# Sequential optimisation of a minibinder against a nuclear transport factor 2 family protein

The target was a nuclear transport factor 2 family protein from Chloroflexota, and the binder was a minibinder of 87 residues. Every structure and binding outcome described here is a computed estimate of interface quality; none has been tested by experiment.

Target sequence: MTPDEATAVATIQRWLEGFNARDAAVQVDTFNFPHVRLAGGKFRTIEDGDAMRTQNATGTERLRAEGWGYTTLESITPVQSGPGKVHVAVHYARRRSDGTVYTEFDSLWIVTEQDGHWGVQFRSSYLENQ

Starting design, the first incumbent: SEEELEELEEKYFPLYGELFEARKEAGIKIENYEDDYDEDDPLDKIFAELAEYREGGGSVSIEELIEIVEEAIEEVEELIEEAKAQQ

A model of the two together, with the target as the first chain:
């Protein structure tokens, strides 16, 4: 694993810690902006950290309504890389508080370096029943 | 009232989760918004409206918000039955 690949993996792992803690500051710090997500045929852009903080607050309520307890990273594999940009294949499982998996999805995350800062800049996610 | 809104929230959240499960069982595509919501989906928008109201910056009165949540509950109940009918 190259140093850039190791840094990208660590960035995603730190993001997951922030996601599970519902810690917007950690999530913002592990992202680069503008951030783009492709899922279900829709592109959505998070322009900056303030936009992400707002969406994180709303997302917490939606996750609770979904019955979410926590998310686990089932696999993480750099699949293509160059200087300052790593494409990482990830598989996540969303779990109830008791550990029961209730949904899983594959995603391709692109982690980039911008002016010395590594952050997740792109997510291409597959949806349940897609 | 604040109590009335809180009671409606307690009803809406489990129904939203029940709809999620019903669509999954029926094989209907489920939007999986990892850390955001779809502002064009009335069912997701409820979470943003509730958050804004609690922060004191909401654009609608508590009476309007109550009506919005009541209508969403009725819609979710219908959608749950529709999803079950597709199984």
């Amino acid at each position: 694993m190259t140093p850039d690949e190791a840094t990208a993996v660590a960035t995603i792992q730190r993001w997951l810690e922030g996601f599970n803690a519902r810690d917007a500051a950690v999530q913002v710090d592990t992202f680069n902006f503008p951030h783009v997500r492709l899922a279900g045929g829709k592109f959505r852009t998070i322009e900056d950290g303030d936009a992400m903080r707002t969406q994180n607050a709303t997302g917490t309520e939606r996750l609770r309504a979904e019955g979410w307890g926590y998310t686990t990273l089932e696999s993480i594999t750099p699949v293509q890389s160059g200087p300052g940009k790593v494409h990482v294949a990830v598989h996540y499982a969303r779990r109830r508080s008791d550990g029961t998996v209730y949904t899983e999805f594959d995603s391709l995350w692109i982690v980039t370096e911008q002016d010395g800062h590594w952050g997740v800049q792109f997510r291409s996610s597959y949806l349940e029943n897609q | 009232s604040e109590e009335e809104l809180e009671e409606l929230e307690e009803k809406y959240f489990p129904l939203y989760g029940e709809l999620f499960e019903a669509r999954k069982e029926a094989g209907i595509k489920i939007e999986n918004y990892e850390d955001d919501y779809d502002e064009d989906d009335p069912l997701d928008k409820i979470f943003a409206e509730l958050a804004e109201y609690r922060e004191g910056g909401g654009s609608v009165s508590i009476e309007e918000l109550i009506e919005i949540v009541e209508e969403a509950i009725e819609e979710v109940e219908e959608l749950i039955e529709e999803a079950k009918a597709q199984q």

## 1. Mutant Y16F, Y37F

Two binder tyrosines lost their hydroxyl groups. Tyr16, on helix 1, lay against the target's Arg62 and Ala65; Tyr37, in the loop joining the two interface helices, rested on the target's Thr58. For this pair of mutations, binding was predicted to persist essentially unchanged relative to the incumbent, which was retained. Phe16 kept its contact with Ala65 but lost Arg62, while Phe37 sat only loosely near Arg44 and Thr58. Nearby, the binder's Glu34 gave up a hydrogen bond to the target's Ser125 and gained a salt bridge with Arg94. Both replacements preserved an aromatic ring, which may be why so little changed.

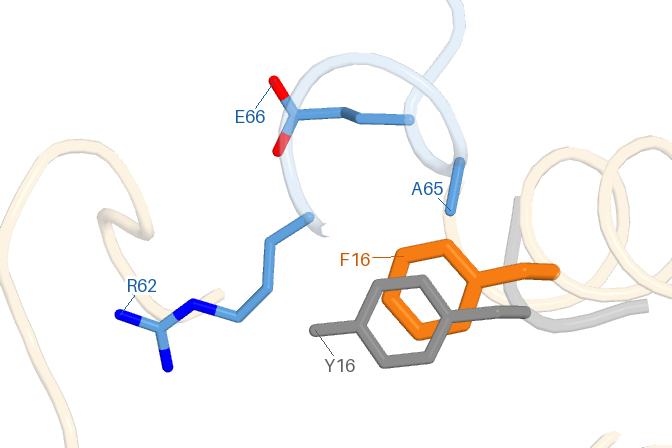
Close-up of Y16F near the target's Arg62, Ala65 and Glu66, with the old side chain in gray, the new one in orange and target residues in blue. Here and below, any dashes link polar atoms that lie close in one sampled model; the text counts only contacts that most of the models share.

## 2. Mutant F20I, Y37F

Y37F was tried again in the same incumbent, this time with F20I on helix 1. Phe20 lay against the target's Glu66, Tyr102 and Thr103, and Tyr37 against Thr58. In the double mutant, predicted recognition of the target was poorer, and the incumbent stood. Neither new side chain could be placed reliably, so their contacts cannot be described. Isoleucine lacks the aromatic ring that faced Tyr102, a plausible cause, although the two mutations were not separated here.

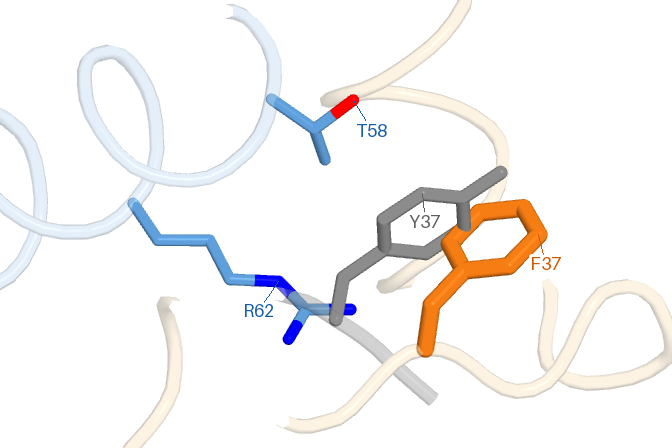
Close-up of Y37F, with the target's Thr58 and Arg62 drawn.

## 3. Mutant E31P

The loop residue Glu31 made only slight contact with the target's Leu127 before its replacement by proline. As a result of E31P, predicted affinity increased, and the mutant became the new incumbent. The whole pose shifted. Pro31 came loosely near the target's Glu66, and the neighbouring Ile30 formed a backbone-to-backbone hydrogen bond with Asn129 while also resting against it. Phe13 exchanged Glu61 for Arg64. Removing a negative charge close to the acidic Glu66 may have helped, but with so broad a shift the contacts do not settle the cause.

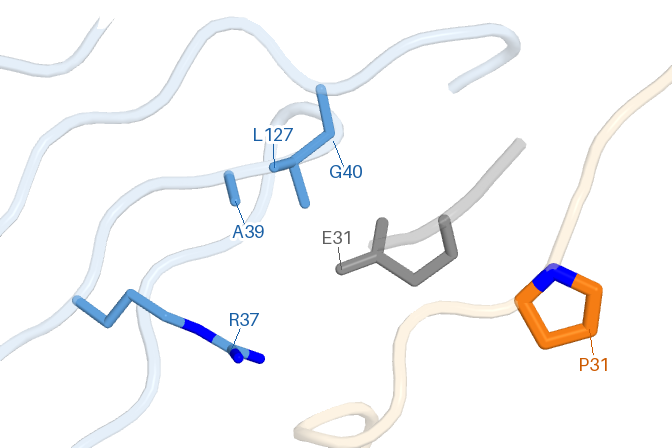
Close-up of E31P, with the target's Arg37, Ala39, Gly40 and Leu127 drawn.

## 4. Mutant K24E, L50V

On helix 1, the side chain of Lys24 hydrogen-bonded to the backbone of the target's Tyr102. On helix 2, Leu50 lay against the target's Glu61. K24E reversed the first residue's charge, and L50V shortened the second. As a variant of the incumbent, this mutant was predicted to be a far weaker binder, and it was not carried forward. No dependable placement emerged for either new side chain. Glu24 would bring negative charge towards the target's Glu128, which may have been unfavourable; the share due to L50V is unknown.

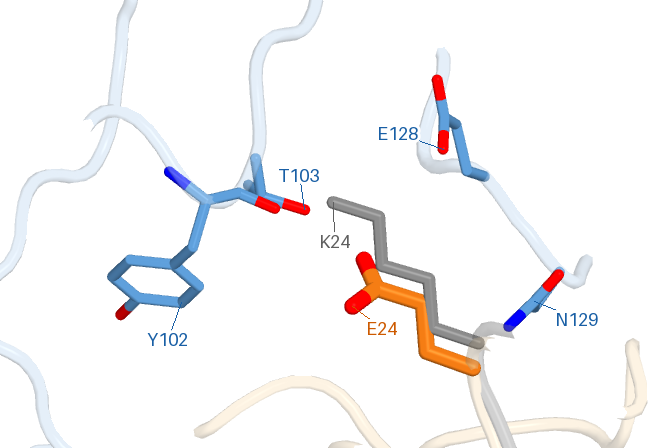
Close-up of K24E, with the target's Tyr102, Thr103, Glu128 and Asn129 drawn.

## 5. Mutant D36R

Asp36, in the loop, formed a salt bridge with the target's Arg44. D36R replaced this acid with a base. When the mutation was introduced into the incumbent, predicted binding was greatly weakened, so Asp36 was kept. The position of Arg36 could not be modelled with confidence. The likely reason is electrostatic: an attractive pairing with Arg44 was exchanged for two like charges, with the target's Lys42 also close by.

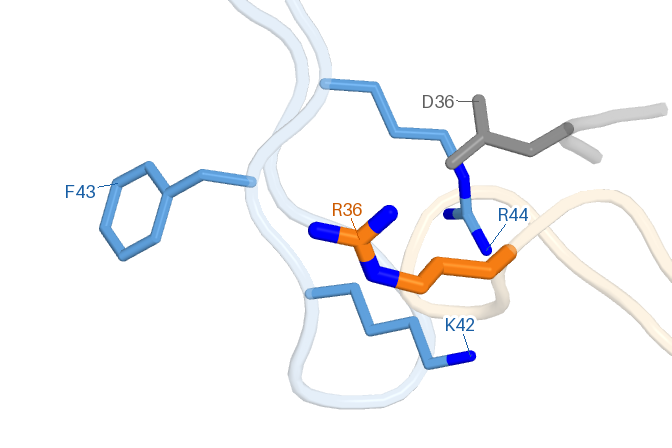
Close-up of D36R laid onto the incumbent's pose, with the target's Lys42, Phe43 and Arg44 drawn.

## 6. Mutant I30N, N32Y

Both mutations fell in the loop. Ile30 rested against the target's Asn129, and its backbone hydrogen-bonded to Asn129 and Gln130; Asn32 lay against Leu127. Relative to the incumbent, binding was predicted to deteriorate severely, and the mutant was set aside. The pose moved, leaving Asn30 only loosely near Asn129. Tyr32 kept the contact with Leu127 and added a backbone hydrogen bond to Arg62, while the binder's Tyr33 left Phe19 and Gly59. Exchanging a hydrophobic side chain for a polar one at position 30 may have contributed, but the effect of N32Y was not isolated.

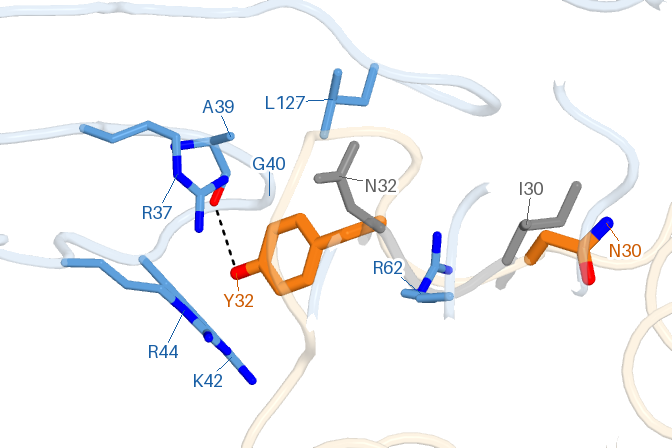
Close-up of N32Y and I30N, with the target's Arg37, Ala39, Gly40, Lys42, Arg44, Arg62 and Leu127 drawn.

## 7. Mutant E55Y

Glu55, on helix 2, approached the target's Ala57 only slightly. E55Y put a large aromatic residue in its place. In this variant, predicted recognition of the target was intact, with no gain to justify replacing the incumbent. Tyr55 made no lasting contact with the target. Elsewhere, the backbones of Arg23 and Lys24 gained hydrogen bonds to Asn129, while Tyr33 moved away from Arg62. The small effect probably reflects how little position 55 contributed in the first place.

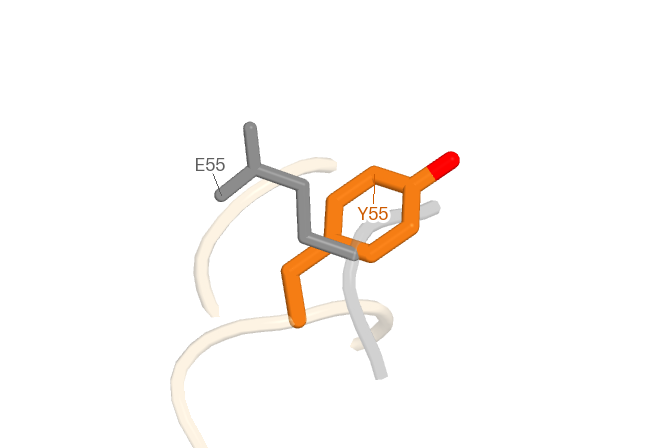
Close-up of E55Y, with the old binder laid onto the new pose and no target residue close enough to be drawn.

## 8. Mutant F13D

Phe13, on helix 1, lay against the target's Arg64 and Ala65. F13D replaced its ring with a short acidic side chain. As a result, predicted affinity decreased, and Phe13 remained in the incumbent. Asp13 held no stable contact with the target. The binder's Phe20 gained a contact with Thr103, but Tyr33 lost Arg62. The smaller, charged side chain probably could not replace the hydrophobic surface that phenylalanine had offered.

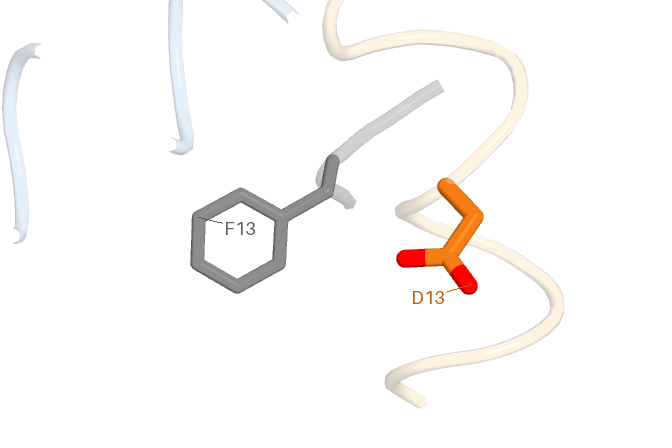
Close-up of F13D, with the old binder laid onto the new pose and no target residue close enough to be drawn.

## 9. Mutant Y16D, D36Y

This mutant combined Y16D on helix 1 with D36Y in the loop. Tyr16 rested against the target's Ala65 and Glu66, and Asp36 formed a salt bridge with Arg44. As a variant of the incumbent, the double mutant was predicted to be a far weaker binder, and neither mutation was kept. The model gave no trustworthy position for Asp16 or Tyr36. Asp16 would set a negative charge beside Glu66, and Tyr36 could not replace the charge paired with Arg44; either change may have contributed.

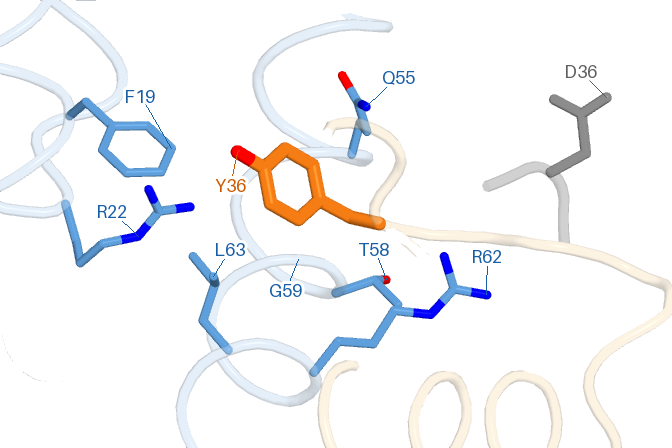
Close-up of D36Y laid onto the incumbent's pose, with the target's Phe19, Arg22, Gln55, Thr58, Gly59, Arg62 and Leu63 drawn.

## 10. Mutant G17I, F47T

Gly17, on helix 1, passed close to the target's Ala65 with little contact. Phe47, on helix 2, was more engaged, lying against Glu61, Arg62 and Ala65. G17I added bulk at the first position, and F47T removed it at the second. When both were introduced into the incumbent, predicted binding was drastically weakened, and the incumbent was retained. Neither new side chain was confidently placed. Threonine offers much less hydrophobic surface than phenylalanine, which may explain part of the loss, but G17I could also be responsible.

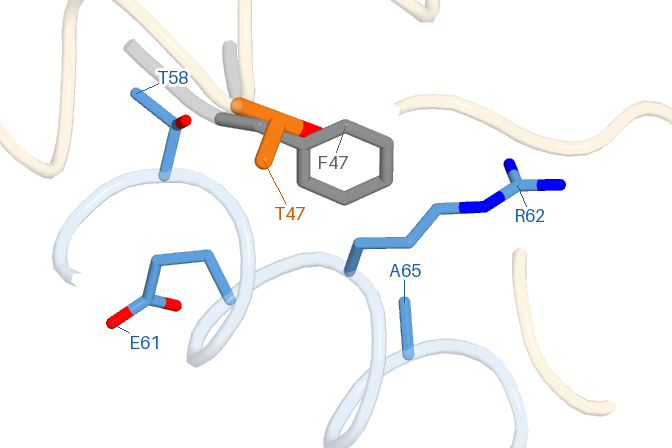
Close-up of F47T, with the target's Thr58, Glu61, Arg62 and Ala65 drawn.

## 11. Mutant D35G, A48G

In the loop, Asp35 formed a salt bridge with the target's Arg44 and a backbone hydrogen bond to Arg62. On helix 2, Ala48 made only a light contact with Thr58. Both became glycine. Relative to the incumbent, binding was predicted to deteriorate, and the mutant was rejected. The pose shifted: Gly35 touched several target residues weakly, including Arg62 and Arg94, while Gly48 stayed loosely beside Thr58. Lys24 reached Glu128, but Phe13 lost Arg64 and Tyr16 lost Glu66. Glycine has no charge to pair with Arg44, which probably mattered, although A48G was not tested separately.

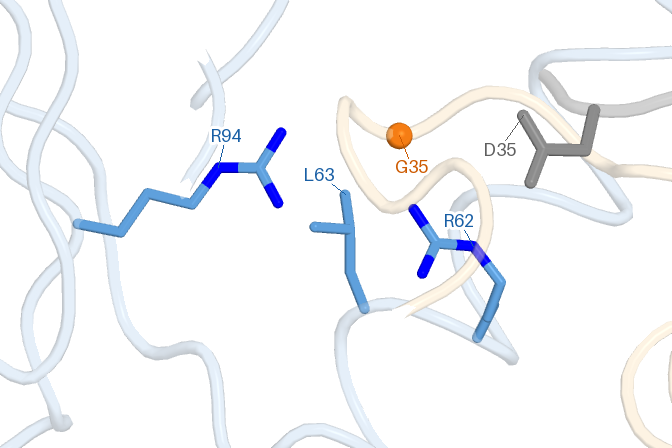
Close-up of D35G, with the old binder laid onto the new pose and the target's Arg62, Leu63 and Arg94 drawn.

## 12. Mutant I30V

Position 30 was revisited with a single, conservative mutation. Ile30 still rested against the target's Asn129, with backbone hydrogen bonds to Asn129 and Gln130. In the I30V variant, predicted recognition of the target was poorer, and isoleucine stayed. Val30 remained near the same two residues, but only loosely. Phe13 also lost Arg64, and Tyr33 lost Arg62. Valine is hydrophobic but smaller, so reduced contact is a reasonable explanation.

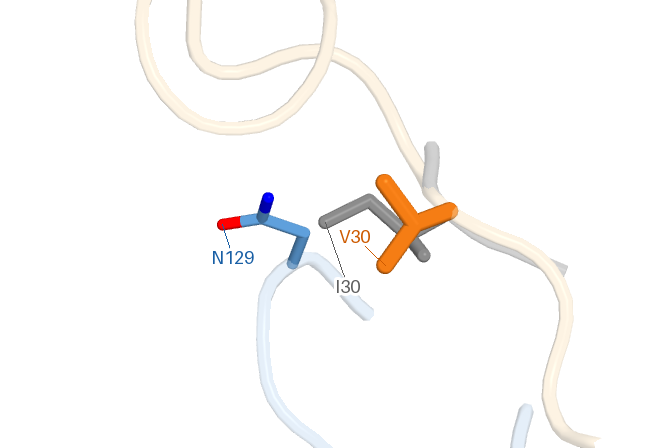
Close-up of I30V, with the target's Asn129 drawn.

## 13. Mutant E34K

Glu34, in the loop, formed salt bridges with the target's Arg37 and Arg123. It also lay against Arg37 and Gln55, and its backbone hydrogen-bonded to Arg37. E34K reversed its charge. As a result, predicted affinity decreased sharply, and Glu34 was retained. Lys34 had no reliable modelled position. Placing a positive side chain between two arginines would be expected to replace attraction with repulsion.

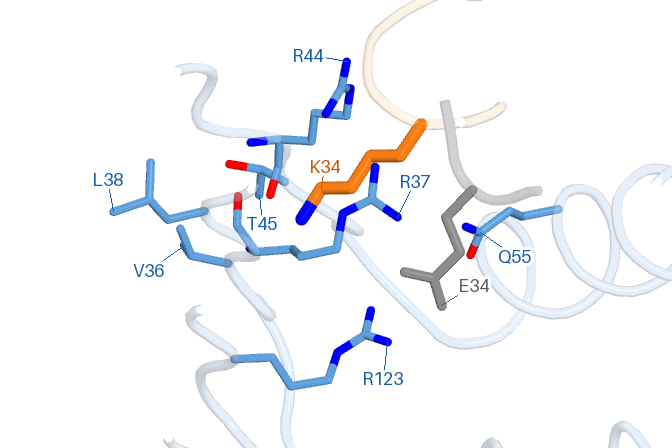
Close-up of E34K laid onto the incumbent's pose, with the target's Val36, Arg37, Leu38, Arg44, Thr45, Gln55 and Arg123 drawn.

## 14. Mutant Y37F, A48I

Y37F returned, now in the background containing Pro31 and paired with A48I on helix 2. Tyr37 made slight contact with the target's Arg62, and Ala48 with Thr58. As a variant of the incumbent, the double mutant was predicted to be a much stronger binder; both mutations were carried forward with E31P. Phe37 now lay firmly against Thr58 and Arg62, whereas Ile48 still touched Thr58 only lightly. Asn32 gained a backbone hydrogen bond to Arg62, and Asp35 a closer contact with Arg44. Added hydrophobic surface may have helped, but the pair was not separated.

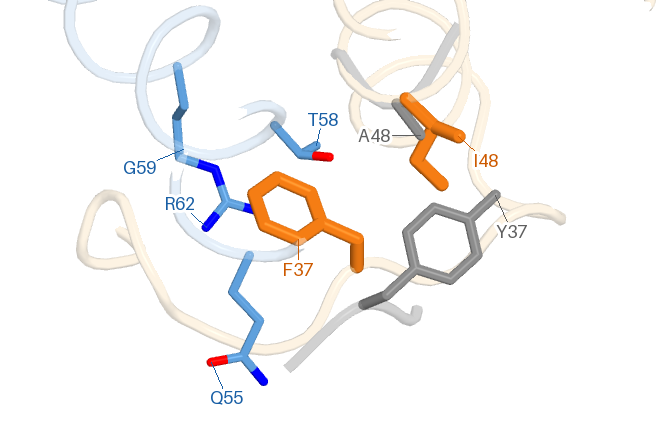
Close-up of Y37F and A48I, with the target's Gln55, Thr58, Gly59 and Arg62 drawn.

## 15. Mutant G27Y

Gly27, at the start of the loop, lay near the target's Asn129 with minimal contact. G27Y introduced a large aromatic side chain. When the mutation was made in the new incumbent, predicted binding was severely weakened, and glycine was kept. Tyr27 gained no firmer hold on Asn129. Ile30 lost its backbone-to-backbone hydrogen bond with that residue, and Asp35 lost its salt bridge with Arg44. The added bulk may have disturbed the loop, outweighing a new contact between Lys24 and Glu128.

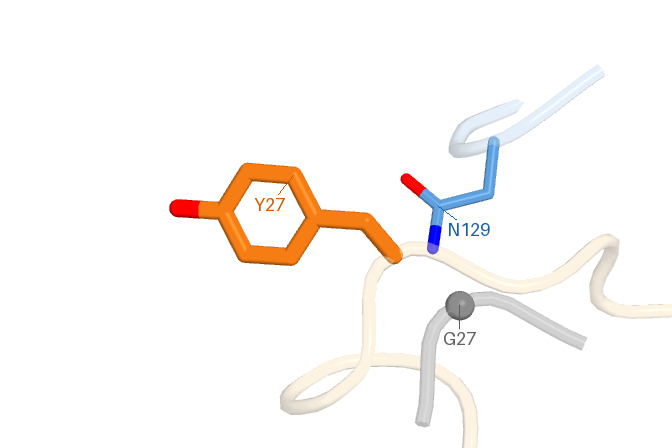
Close-up of G27Y, with the target's Asn129 drawn.

## 16. Mutant I28S, I30T

Two loop isoleucines were replaced by small polar residues. The backbone of Ile28 hydrogen-bonded to the target's Asn129; Ile30 rested against Asn129 and formed backbone hydrogen bonds to Asn129 and Gln130. Relative to the incumbent, binding was predicted to deteriorate severely, and both isoleucines remained. Ser28 preserved its backbone hydrogen bond, but Thr30 met Glu128, Asn129 and Gln130 only weakly. Loss of hydrophobic surface is the likeliest common factor, though the individual contributions are unresolved.

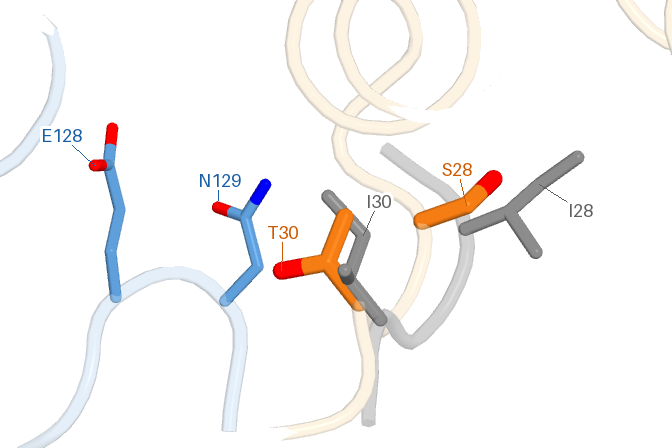
Close-up of I30T and I28S, with the target's Glu128 and Asn129 drawn.

## 17. Mutant E34S, F47K

Glu34 again paired with the target's Arg37 and Arg123, while Phe47, on helix 2, lay against Glu61, Arg62 and Ala65. E34S removed the loop's charge at that point, and F47K replaced an aromatic ring with a positive chain. In this variant, predicted recognition of the target was very much poorer, and the incumbent was unchanged. No secure placement was obtained for Ser34 or Lys47. Serine cannot supply the charge that had faced the two arginines, a probable contributor, but F47K may have been equally harmful.

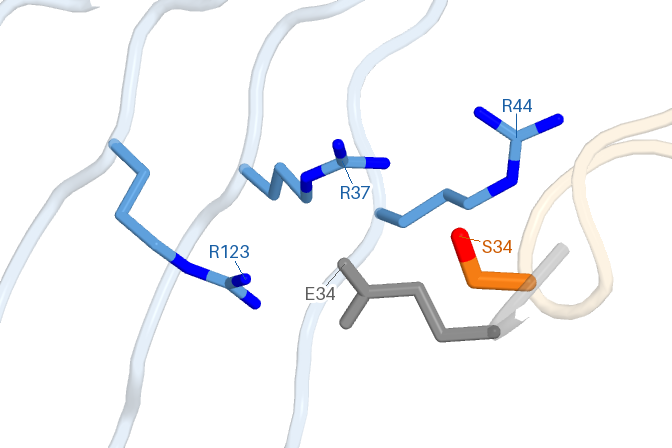
Close-up of E34S laid onto the incumbent's pose, with the target's Arg37, Arg44 and Arg123 drawn.

## 18. Mutant F20M, E55D

On helix 1, Phe20 lay against the target's Glu66 and Tyr102; on helix 2, Glu55 made slight contact with Ala57. F20M removed an aromatic ring, and E55D shortened an acid. As a result of the two mutations, predicted affinity decreased, and the incumbent was retained. Neither Met20 nor Asp55 kept a steady contact with the target, although Lys24 moved against Asn129. Loss of the ring beside Tyr102 is the more likely cause, since position 55 had contributed little, but the pair leaves this unproven.

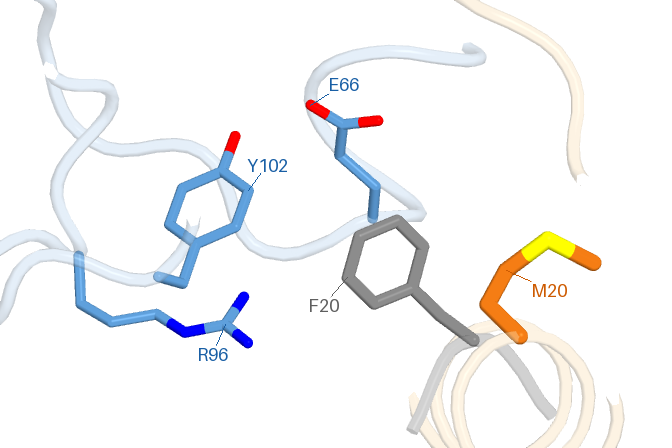
Close-up of F20M, with the target's Glu66, Arg96 and Tyr102 drawn.

## The final design

The last incumbent, carrying E31P, Y37F and A48I, was the best design overall and was predicted to be far stronger than the starting design.

Final design: SEEELEELEEKYFPLYGELFEARKEAGIKIPNYEDDFDEDDPLDKIFIELAEYREGGGSVSIEELIEIVEEAIEEVEELIEEAKAQQ

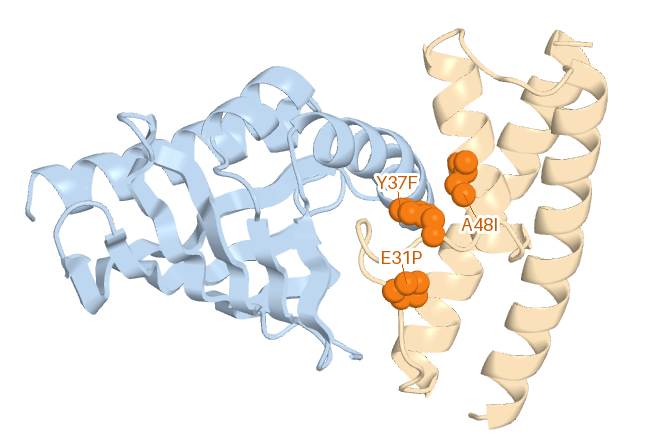
The whole final complex, with the target in pale blue, the binder in pale orange and the side chains that differ from the starting design as orange spheres.

## What this target wants from a binder

The predictions favor an acidic loop facing the target's basic strands. Glu34 pairs with Arg37 and Arg123, and Asp36 with Arg44; reversing either charge alone was predicted to be very harmful. Asp35 appears to play a similar part, though it was tested only alongside A48G.

The helices call for hydrophobic, largely aromatic side chains. Phe13 has the clearest support, from a single mutation. Phe20 fared worse as isoleucine or methionine, and Phe47 as threonine or lysine, but always in combination. At position 16, phenylalanine appeared tolerable and aspartate did not, again with other mutations present. Lys24 probably benefits from its positive charge, with the same reservation.

Within the loop, Ile30 is best left alone: even valine was predicted to be poorer. Gly27 should stay small, and proline is preferred to glutamate at position 31. Phenylalanine at 37 and isoleucine at 48 are favored as a pair, without evidence for how the benefit divides. Position 55 tolerated tyrosine and seems to matter little.

The changes to avoid are positive charges opposite the target's arginines, polar replacements at the hydrophobic contacts, and bulk at Gly27.